# Interface mutations in a minibinder against a Bet v I/Major latex protein domain

The target is a Bet v I/Major latex protein domain-containing protein from Mesangiospermae, and the sequence shown may be a single domain of it. The binder is a 68-residue helical minibinder.

Target sequence: MLGQLSHETEVKVGAGKAWELYGTLKLVLLAKQEFSHTICDVLEGDGGVGTVIKLNFGSLSYTEKYAKVDHERRVKETEAIEGGFLDMGLSLYRLRFEVIGKDEEESCVIKSTIEYEVADGASFDVSIISIKQLADMAEVAKKHLTASASAK

Starting binder: SKEEKREILRQAEKLLRELEESGFKDKEALEELRDVIREVRESEDPPPDLIWYAAFLIAVARHLAKNQ

Computed backbone of the complex, before any changes:
């Protein structure tokens, strides 16, 4: 069973500035600063394809890998490769982050998407999967980006 | 919010009692649930990330209990 959730956040900065945050490890650094109940460790990589991040929520942990970082289209995809919801019955847990906007505009949309698949025969309550943390991340990012733009 | 605080505490405290009475064996999950209940209770107006974290721990613990 395949499922998808998404959230869009409008930000009054150019898409390039938003992508500097979302398309690099700067997003991880901001998340570490702003969310006290999520521990993020970069295990491999510098933010490009193949970067591996370990995430902890109390005793629940999972590892994700950056499967796609497309700087031209401003799309990043991460995939869970170990732990977390995979241990609870998912066969797929993928995040997609998109920055949508024209370079000449001082406005863009941050779109966050969760794609998931429940493994055949697994009993997984999909209501556990929530877009809220990614939506909250986008609001934190919006605040950070607009404050940075003003300081310039 | 205060309303979110009351509701999340009601759910978490009820779940904790049920798990303790049923002999739920994941002691780390129990300890995490106790810790988040304390943190939420001590916060007059819990921020959104704490409410999310509490709801997440409740959901995970329910899932683990159902499959134990």
């Amino acid at each position: 069973m395949l499922g998808q959730l998404s959230h869009e956040t409008e930000v009054k900065v150019g898409a390039g500035k938003a992508w500097e945050l979302y398309g690099t490890l700067k997003l991880v650094l901001l998340a570490k600063q702003e969310f006290s109940h999520t521990i993020c460790d970069v295990l491999e990589g510098d933010g490009g394809v193949g970067t591996v991040i370990k995430l902890n929520f109390g005793s629940l942990s999972y590892t994700e890998k950056y499967a796609k970082v497309d700087h031209e289209r401003r799309v990043k995809e991460t995939e869970a490769i170990e732990g977390g919801f995979l241990d609870m019955g998912l066969s797929l847990y993928r995040l997609r982050f998109e920055v949508i906007g024209k370079d000449e505009e001082e406005s863009c949309v941050i779109k966050s998407t969760i794609e998931y698949e429940v493994a055949d025969g697994a009993s997984f309550d999909v209501s556990i999967i929530s877009i809220k943390q990614l939506a909250d991340m986008a609001e934190v990012a919006k605040k950070h980006l607009t404050a940075s733009a003003s300081a310039k | 919010s205060k309303e979110e605080k009351r509701e999340i505490l009601r759910q978490a405290e009820k779940l904790l009692r049920e798990l303790e009475e049923s002999g739920f064996k994941d002691k780390e999950a129990l300890e995490e649930l106790r810790d988040v209940i304390r943190e939420v209770r001590e916060s007059e107006d819990p921020p959104p990330d704490l409410i999310w974290y509490a709801a997440f721990l409740i959901a995970v613990a329910r899932h683990l209990a159902k499959n134990q």

The site on the target combines loop residues (F35 to T38, G58 and S59), strand residues (F57 and L60) and helical residues (including F85, M88, I128, K132, Q133 and D136). Helix 3 of the starting binder lies along this largely hydrophobic surface, while E32 and E39 of helix 2 form hydrogen bonds to the target's S59 and H37, respectively.

All structures and effects reported here come from computational prediction, not from measurement. Each mutant is compared with the reference, the best design up to that point. Mutations always refer to the binder.

## Helices 2 and 3 along the target's loops and strand

For V40I, the prediction is much better binding. This helix 2 position makes no consistent contact with the target as either valine or isoleucine, but the interface around it rearranges. Binder P48 and W52 gain contact with target F35, and binder D49 forms a hydrogen bond to the backbone of target T38. Binder E32 loses its bond to the backbone of target S59, while W52 and Y53 lose contact with target F57 and H37, respectively. The extra methyl group may act indirectly, by adjusting how the helices sit together. V40I is carried forward.

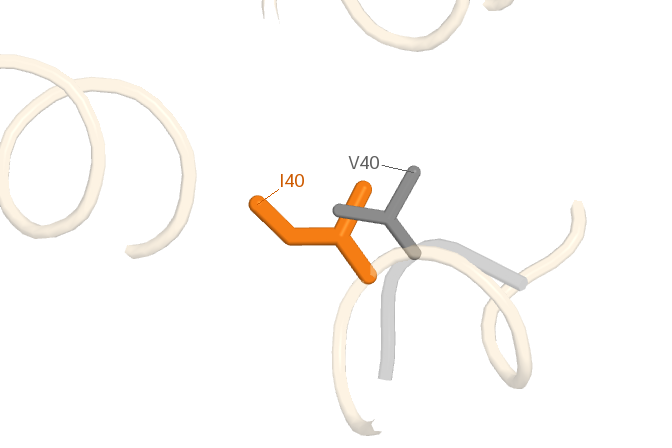
Binder mutation V40I, with the old side chain in gray and the new one in orange; target residues are blue in the close-ups, but none is near enough to appear here. Each close-up shows one of several predicted models, with close polar atoms joined by dashes; the description keeps to bonds found in a majority of the models.

If Y53L and F56Y are introduced together in helix 3, binding is expected to stay about the same. L53 keeps the tyrosine's contact with target F57 but not with L60. Y56 meets target L60, G84 and F85 just as the phenylalanine does, and binder E32 regains its bond to the backbone of target S59. The pair appears to be tolerated, though opposing effects could cancel. The reference is unchanged.

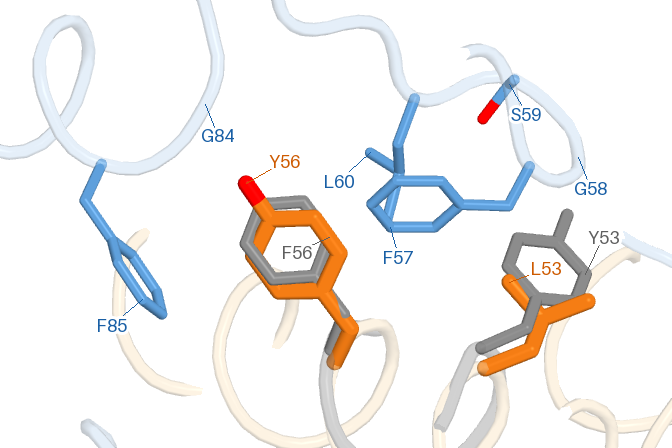
Y53L and F56Y beside target F57, L60, G84 and F85.

Against the reference, E32D is predicted to be weaker. The aspartate in helix 2 keeps the hydrogen bond to target S59 and adds contacts with its backbone and with G58. However, the binder shifts, losing the salt bridge from its E4 to target K132 and the contacts of its P48 with target F35 and D136. The shorter side chain plausibly reaches S59 at the expense of the far side of the site. It is not kept.

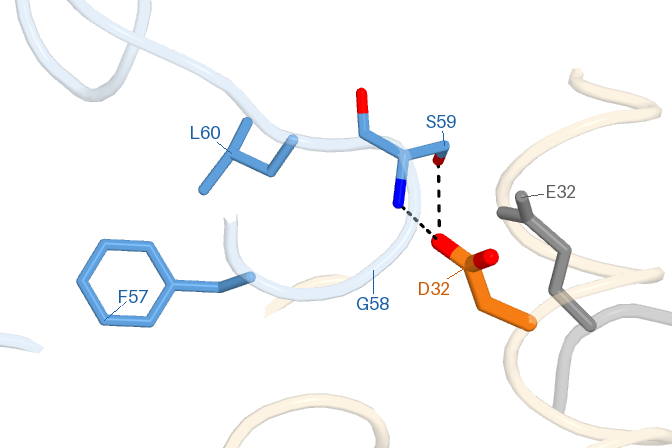
E32D beside target F57, G58, S59 and L60.

Once F56V is introduced, the modelled interaction weakens. The phenylalanine in helix 3 spans target L60, G84 and F85, whereas valine reaches only L60. A short, β-branched side chain probably covers too little of this hydrophobic patch, and it is also less suited to a helix. The reference retains F56.

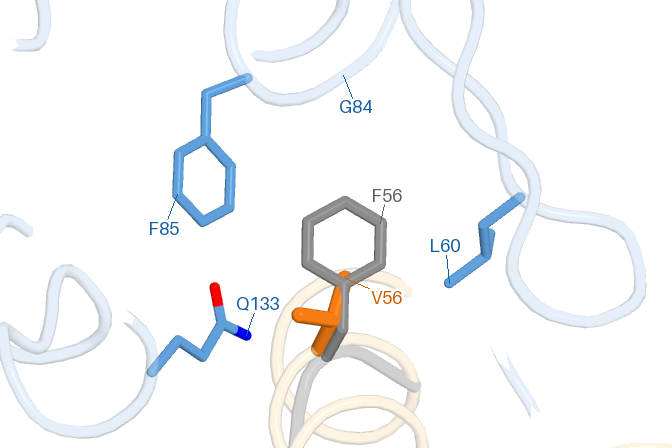
F56V with target L60, G84, F85 and Q133.

The double mutant D49L/L50N is likely to bind far worse. The binder can no longer be placed reliably, so its new contacts are unknown. In the reference, D49 of helix 3 rests against target F35 and H37 and forms hydrogen bonds to the backbone of S36, H37 and T38, as well as the T38 side chain. Binder L50 only grazes target H37. Leucine cannot replace the carboxylate's bonds, which makes D49L the likelier cause, but the pair does not isolate it. Both are discarded.

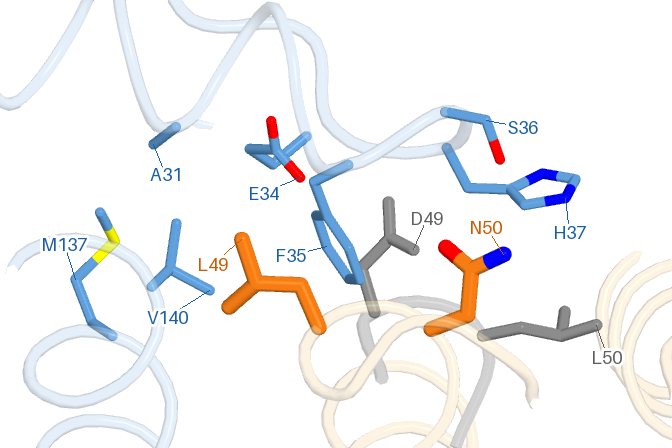
D49L and L50N near target E34, F35, S36 and H37.

With V60I in helix 3, predicted binding stays about the same. Valine makes marginal contact with target M88, while isoleucine settles against both M88 and L60 of the target. The added hydrophobic contact brings no clear benefit, and the reference keeps valine.

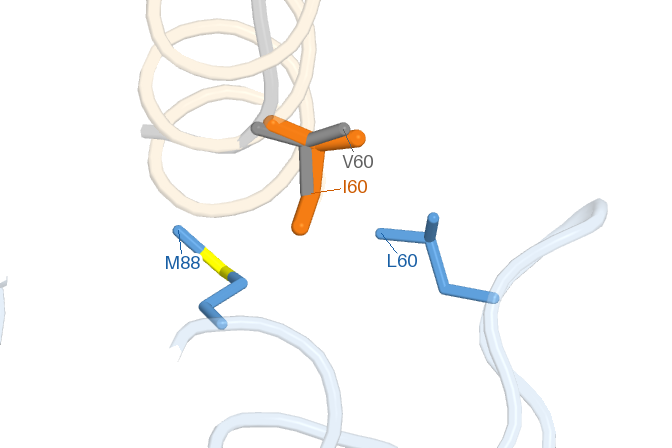
V60I with target L60 and M88.

## Helix 1 and the ends of helix 3

E4K is computed to be much weaker than the reference, and it yields no dependable model of the complex. E4 in helix 1 forms a salt bridge with target K132. Reversing the charge removes that pairing and would bring two positive side chains together, which probably explains the loss. E4 is retained.

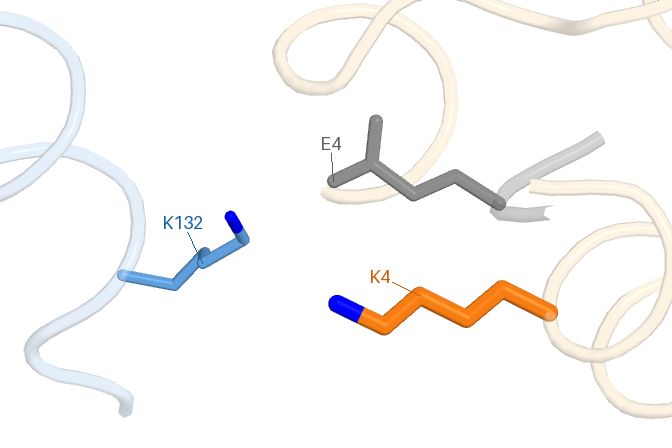
E4K opposite target K132.

After L50I, the predicted interaction weakens. Isoleucine, near the start of helix 3, makes fuller contact with target H37 than leucine does, so the contacts do not explain the result. One possibility is that β-branching disturbs the helix next to binder D49. The mutation is dropped.

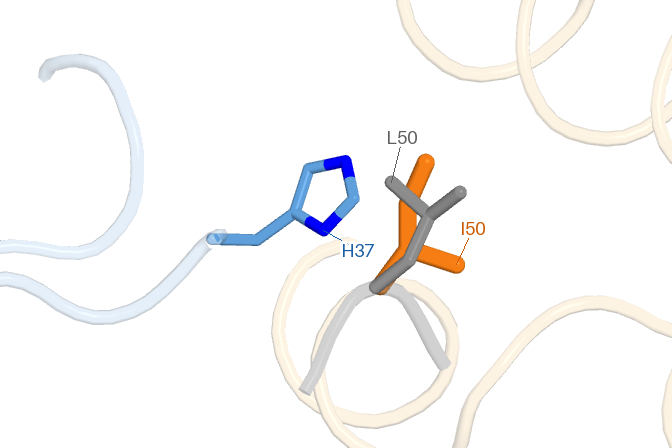
L50I beside target H37.

For N67Q, the prediction is no real change in binding. Neither amide, at the end of helix 3, engages the target consistently, so the extra methylene has little to act on. The reference stays as it is.

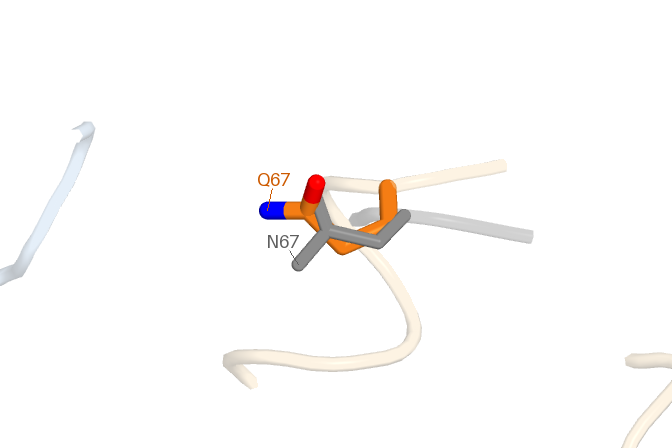
N67Q, with no target residue near enough to be drawn.

## The S59 loop and the M88 edge

If A29L is introduced in helix 2, binding is expected to improve. Alanine has no lasting contact with the target, and leucine only brushes target S59. Nearby, binder E32 recovers its bond to the S59 backbone and binder F56 gains contact with target F57, while binder Y53 loses target L60. Leucine may help seat this edge of the interface. The backbone bond alone is an unlikely explanation, since it also returns in mutants that do not improve. A29L joins V40I in the reference.

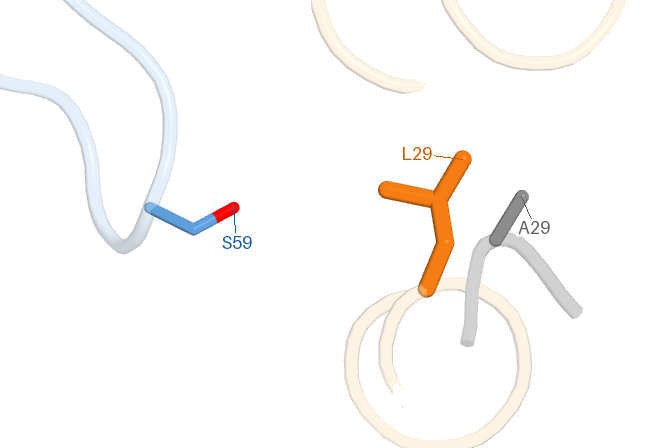
A29L beside target S59.

Relative to this reference, E32D with E39S is predicted to be weaker. D32 again bonds to target S59 and contacts G58, while S39, also in helix 2, gives up the glutamate's hydrogen bond and contact with target H37. Despite some new contacts elsewhere, the salt bridge from binder E4 to target K132 is again lost, along with the contact between binder P48 and target D136. The resemblance to E32D alone suggests that the aspartate could account for the decline, leaving the effect of E39S unresolved. Neither is kept.

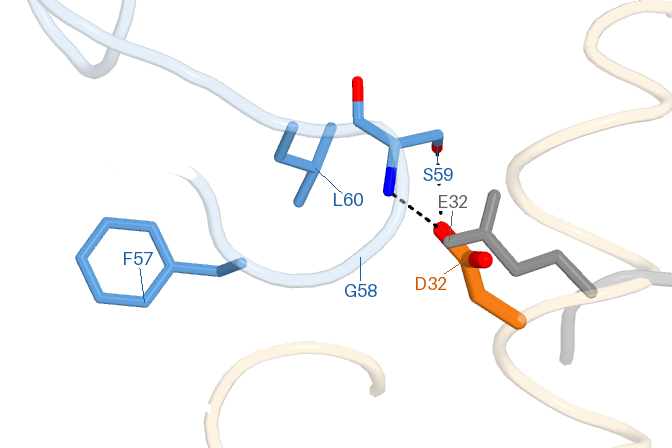
E32D in the double mutant, with target F57, G58, S59 and L60.

Once H63Y and K66R are introduced in helix 3, the modelled interaction weakens sharply, and the binder's placement becomes uncertain. In the reference, H63 lies against target M88 and K66 only skims target S123. The larger tyrosine might crowd M88, but the two mutations cannot be separated. Both are set aside.

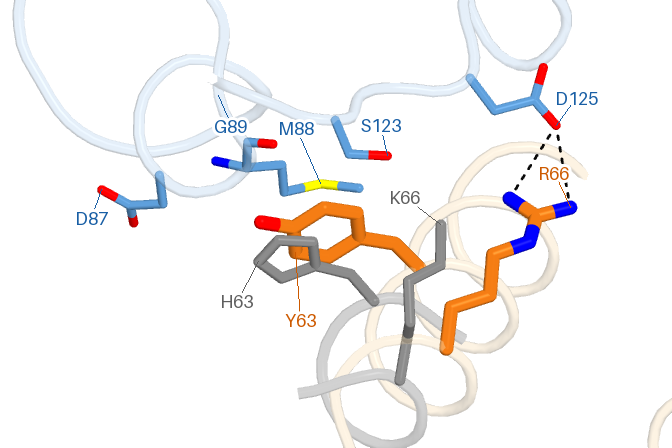
H63Y and K66R near target D87, M88, S123 and D125.

The combination of K2S and E32M is likely to bind far worse, with no trustworthy bound structure emerging. K2 in helix 1 has no regular target contact, whereas E32 forms hydrogen bonds to the side chain and backbone of target S59. Methionine is a poor substitute for a carboxylate in such bonds and is the more obvious suspect, although K2S may contribute. The reference is unchanged.

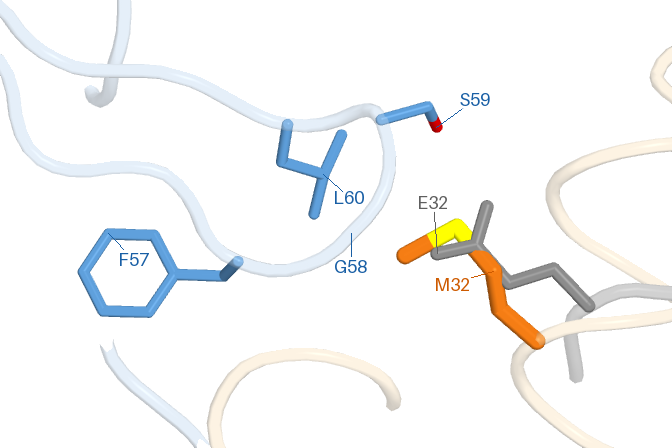
E32M beside target F57, G58, S59 and L60.

If E31Q is introduced, binding is expected to remain about the same. Although it adjoins E32 in helix 2, this position makes no sustained target contact with either side chain, and its charge appears to matter little. It is not carried forward.

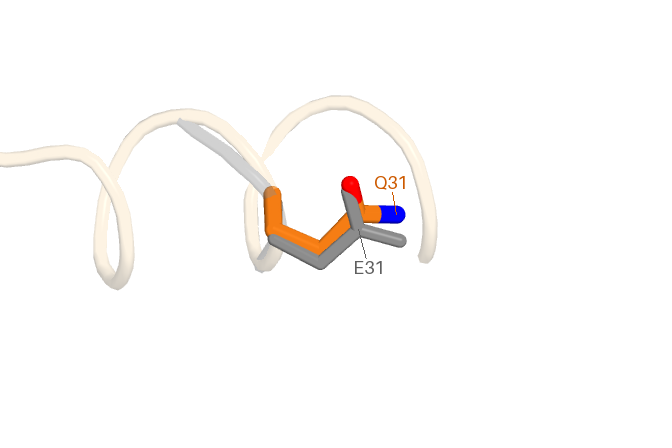
E31Q, with no target residue within drawing range.

## The hydrophobic patch around target L60

Compared with the reference, L57V is predicted to be much weaker. Binder L57 in helix 3 sits against target L60, which the shorter valine scarcely reaches. Binder F56 also loses contact with target G84, suggesting that the loosened fit spreads to its neighbor. Leucine is retained.

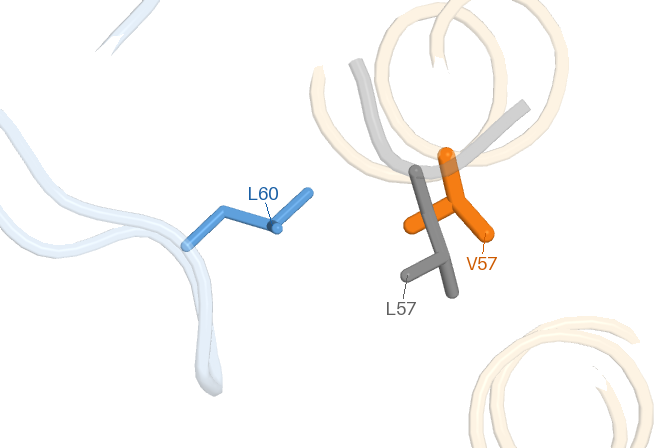
L57V opposite target L60.

With L57I, the computed interaction weakens, though less than with valine. Isoleucine matches leucine in size, yet it too makes only marginal contact with target L60. The two mutants together suggest that shape matters here: leucine branches farther from the backbone, placing its bulk nearer the target, and it suits a helix better. The reference again keeps L57.

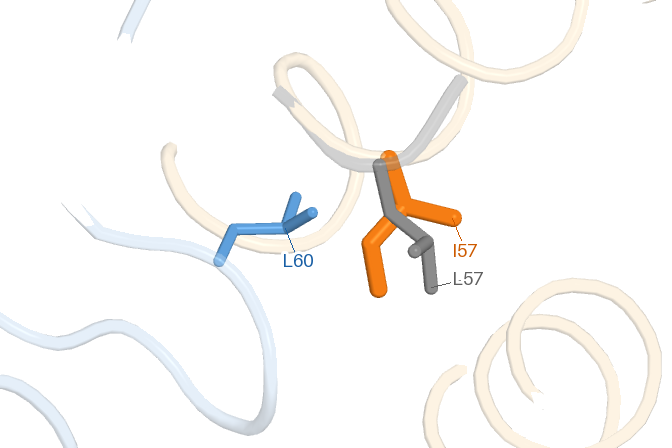
L57I opposite target L60.

For E39L with F56L, the prediction is better binding. L39 in helix 2 gives up the glutamate's hydrogen bond and contact with target H37. L56 in helix 3 keeps target F57 and F85 but no longer meets L60 or G84. Since contacts are only lost, they do not explain the gain, and neither mutation can be credited alone. Unlike valine at position 56, leucine does still reach target F85. Both mutations are carried forward.

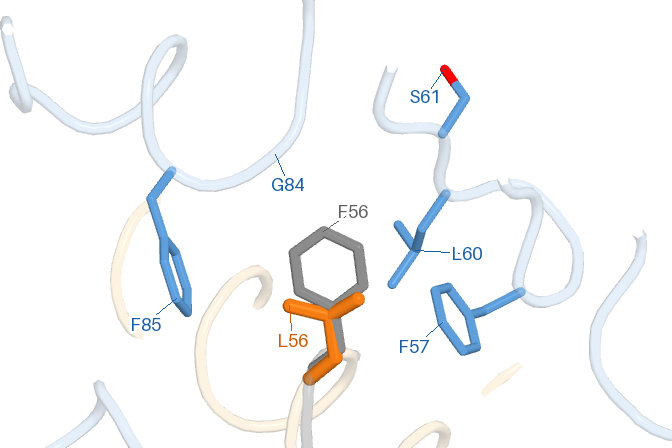
F56L with target F57, L60, G84 and F85.

## The complex and the preferences of the site

The best design carries A29L, E39L, V40I and F56L. It is predicted to bind far better than the starting binder, and its interface is modelled with confidence.

Final binder: SKEEKREILRQAEKLLRELEESGFKDKELLEELRDVIRLIRESEDPPPDLIWYAALLIAVARHLAKNQ

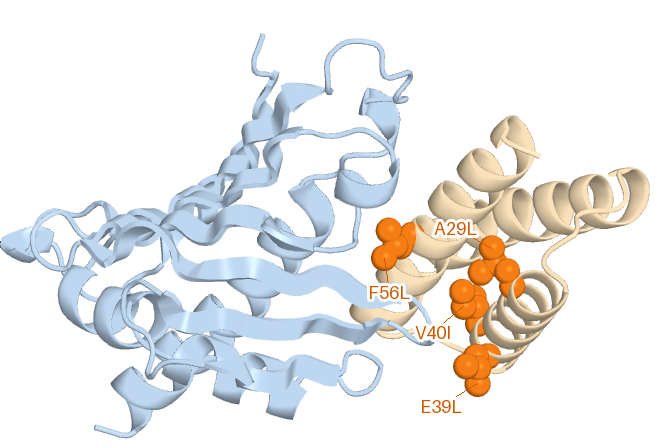
The final complex, with the target in pale blue, the binder in pale orange and the side chains that differ from the start as orange spheres.

The predictions favor a hydrophobic face on helix 3, flanked by acidic side chains. Binder E4 pairs with target K132, and E32 bonds to target S59, where glutamate is preferred to aspartate. Binder D49 bonds to the target's S36 to T38 loop, although its importance is inferred only from a double mutant.

On the hydrophobic face, binder W52 contacts target F35, F57 and Q133 and forms a hydrogen bond to D136. Binder Y53 meets target F57, A59 meets I128 and H63 meets M88. Position 56 appears to need a side chain that reaches target F85, as leucine and the aromatic residues do. Leucine is favored at positions 50 and 57, while position 60 accepts valine or isoleucine. In helix 2, I40 and L29 are favored despite little or no direct contact, and the bond from position 39 to target H37 appears dispensable, at least alongside L56.

The predictions argue against a positive charge at position 4, aspartate at 32, valine at 56 and β-branched residues at 50 or 57, and against the pairs D49L/L50N, H63Y/K66R and K2S/E32M. Added contact is not sufficient in itself, since several mutants gain local contacts without any predicted gain in binding.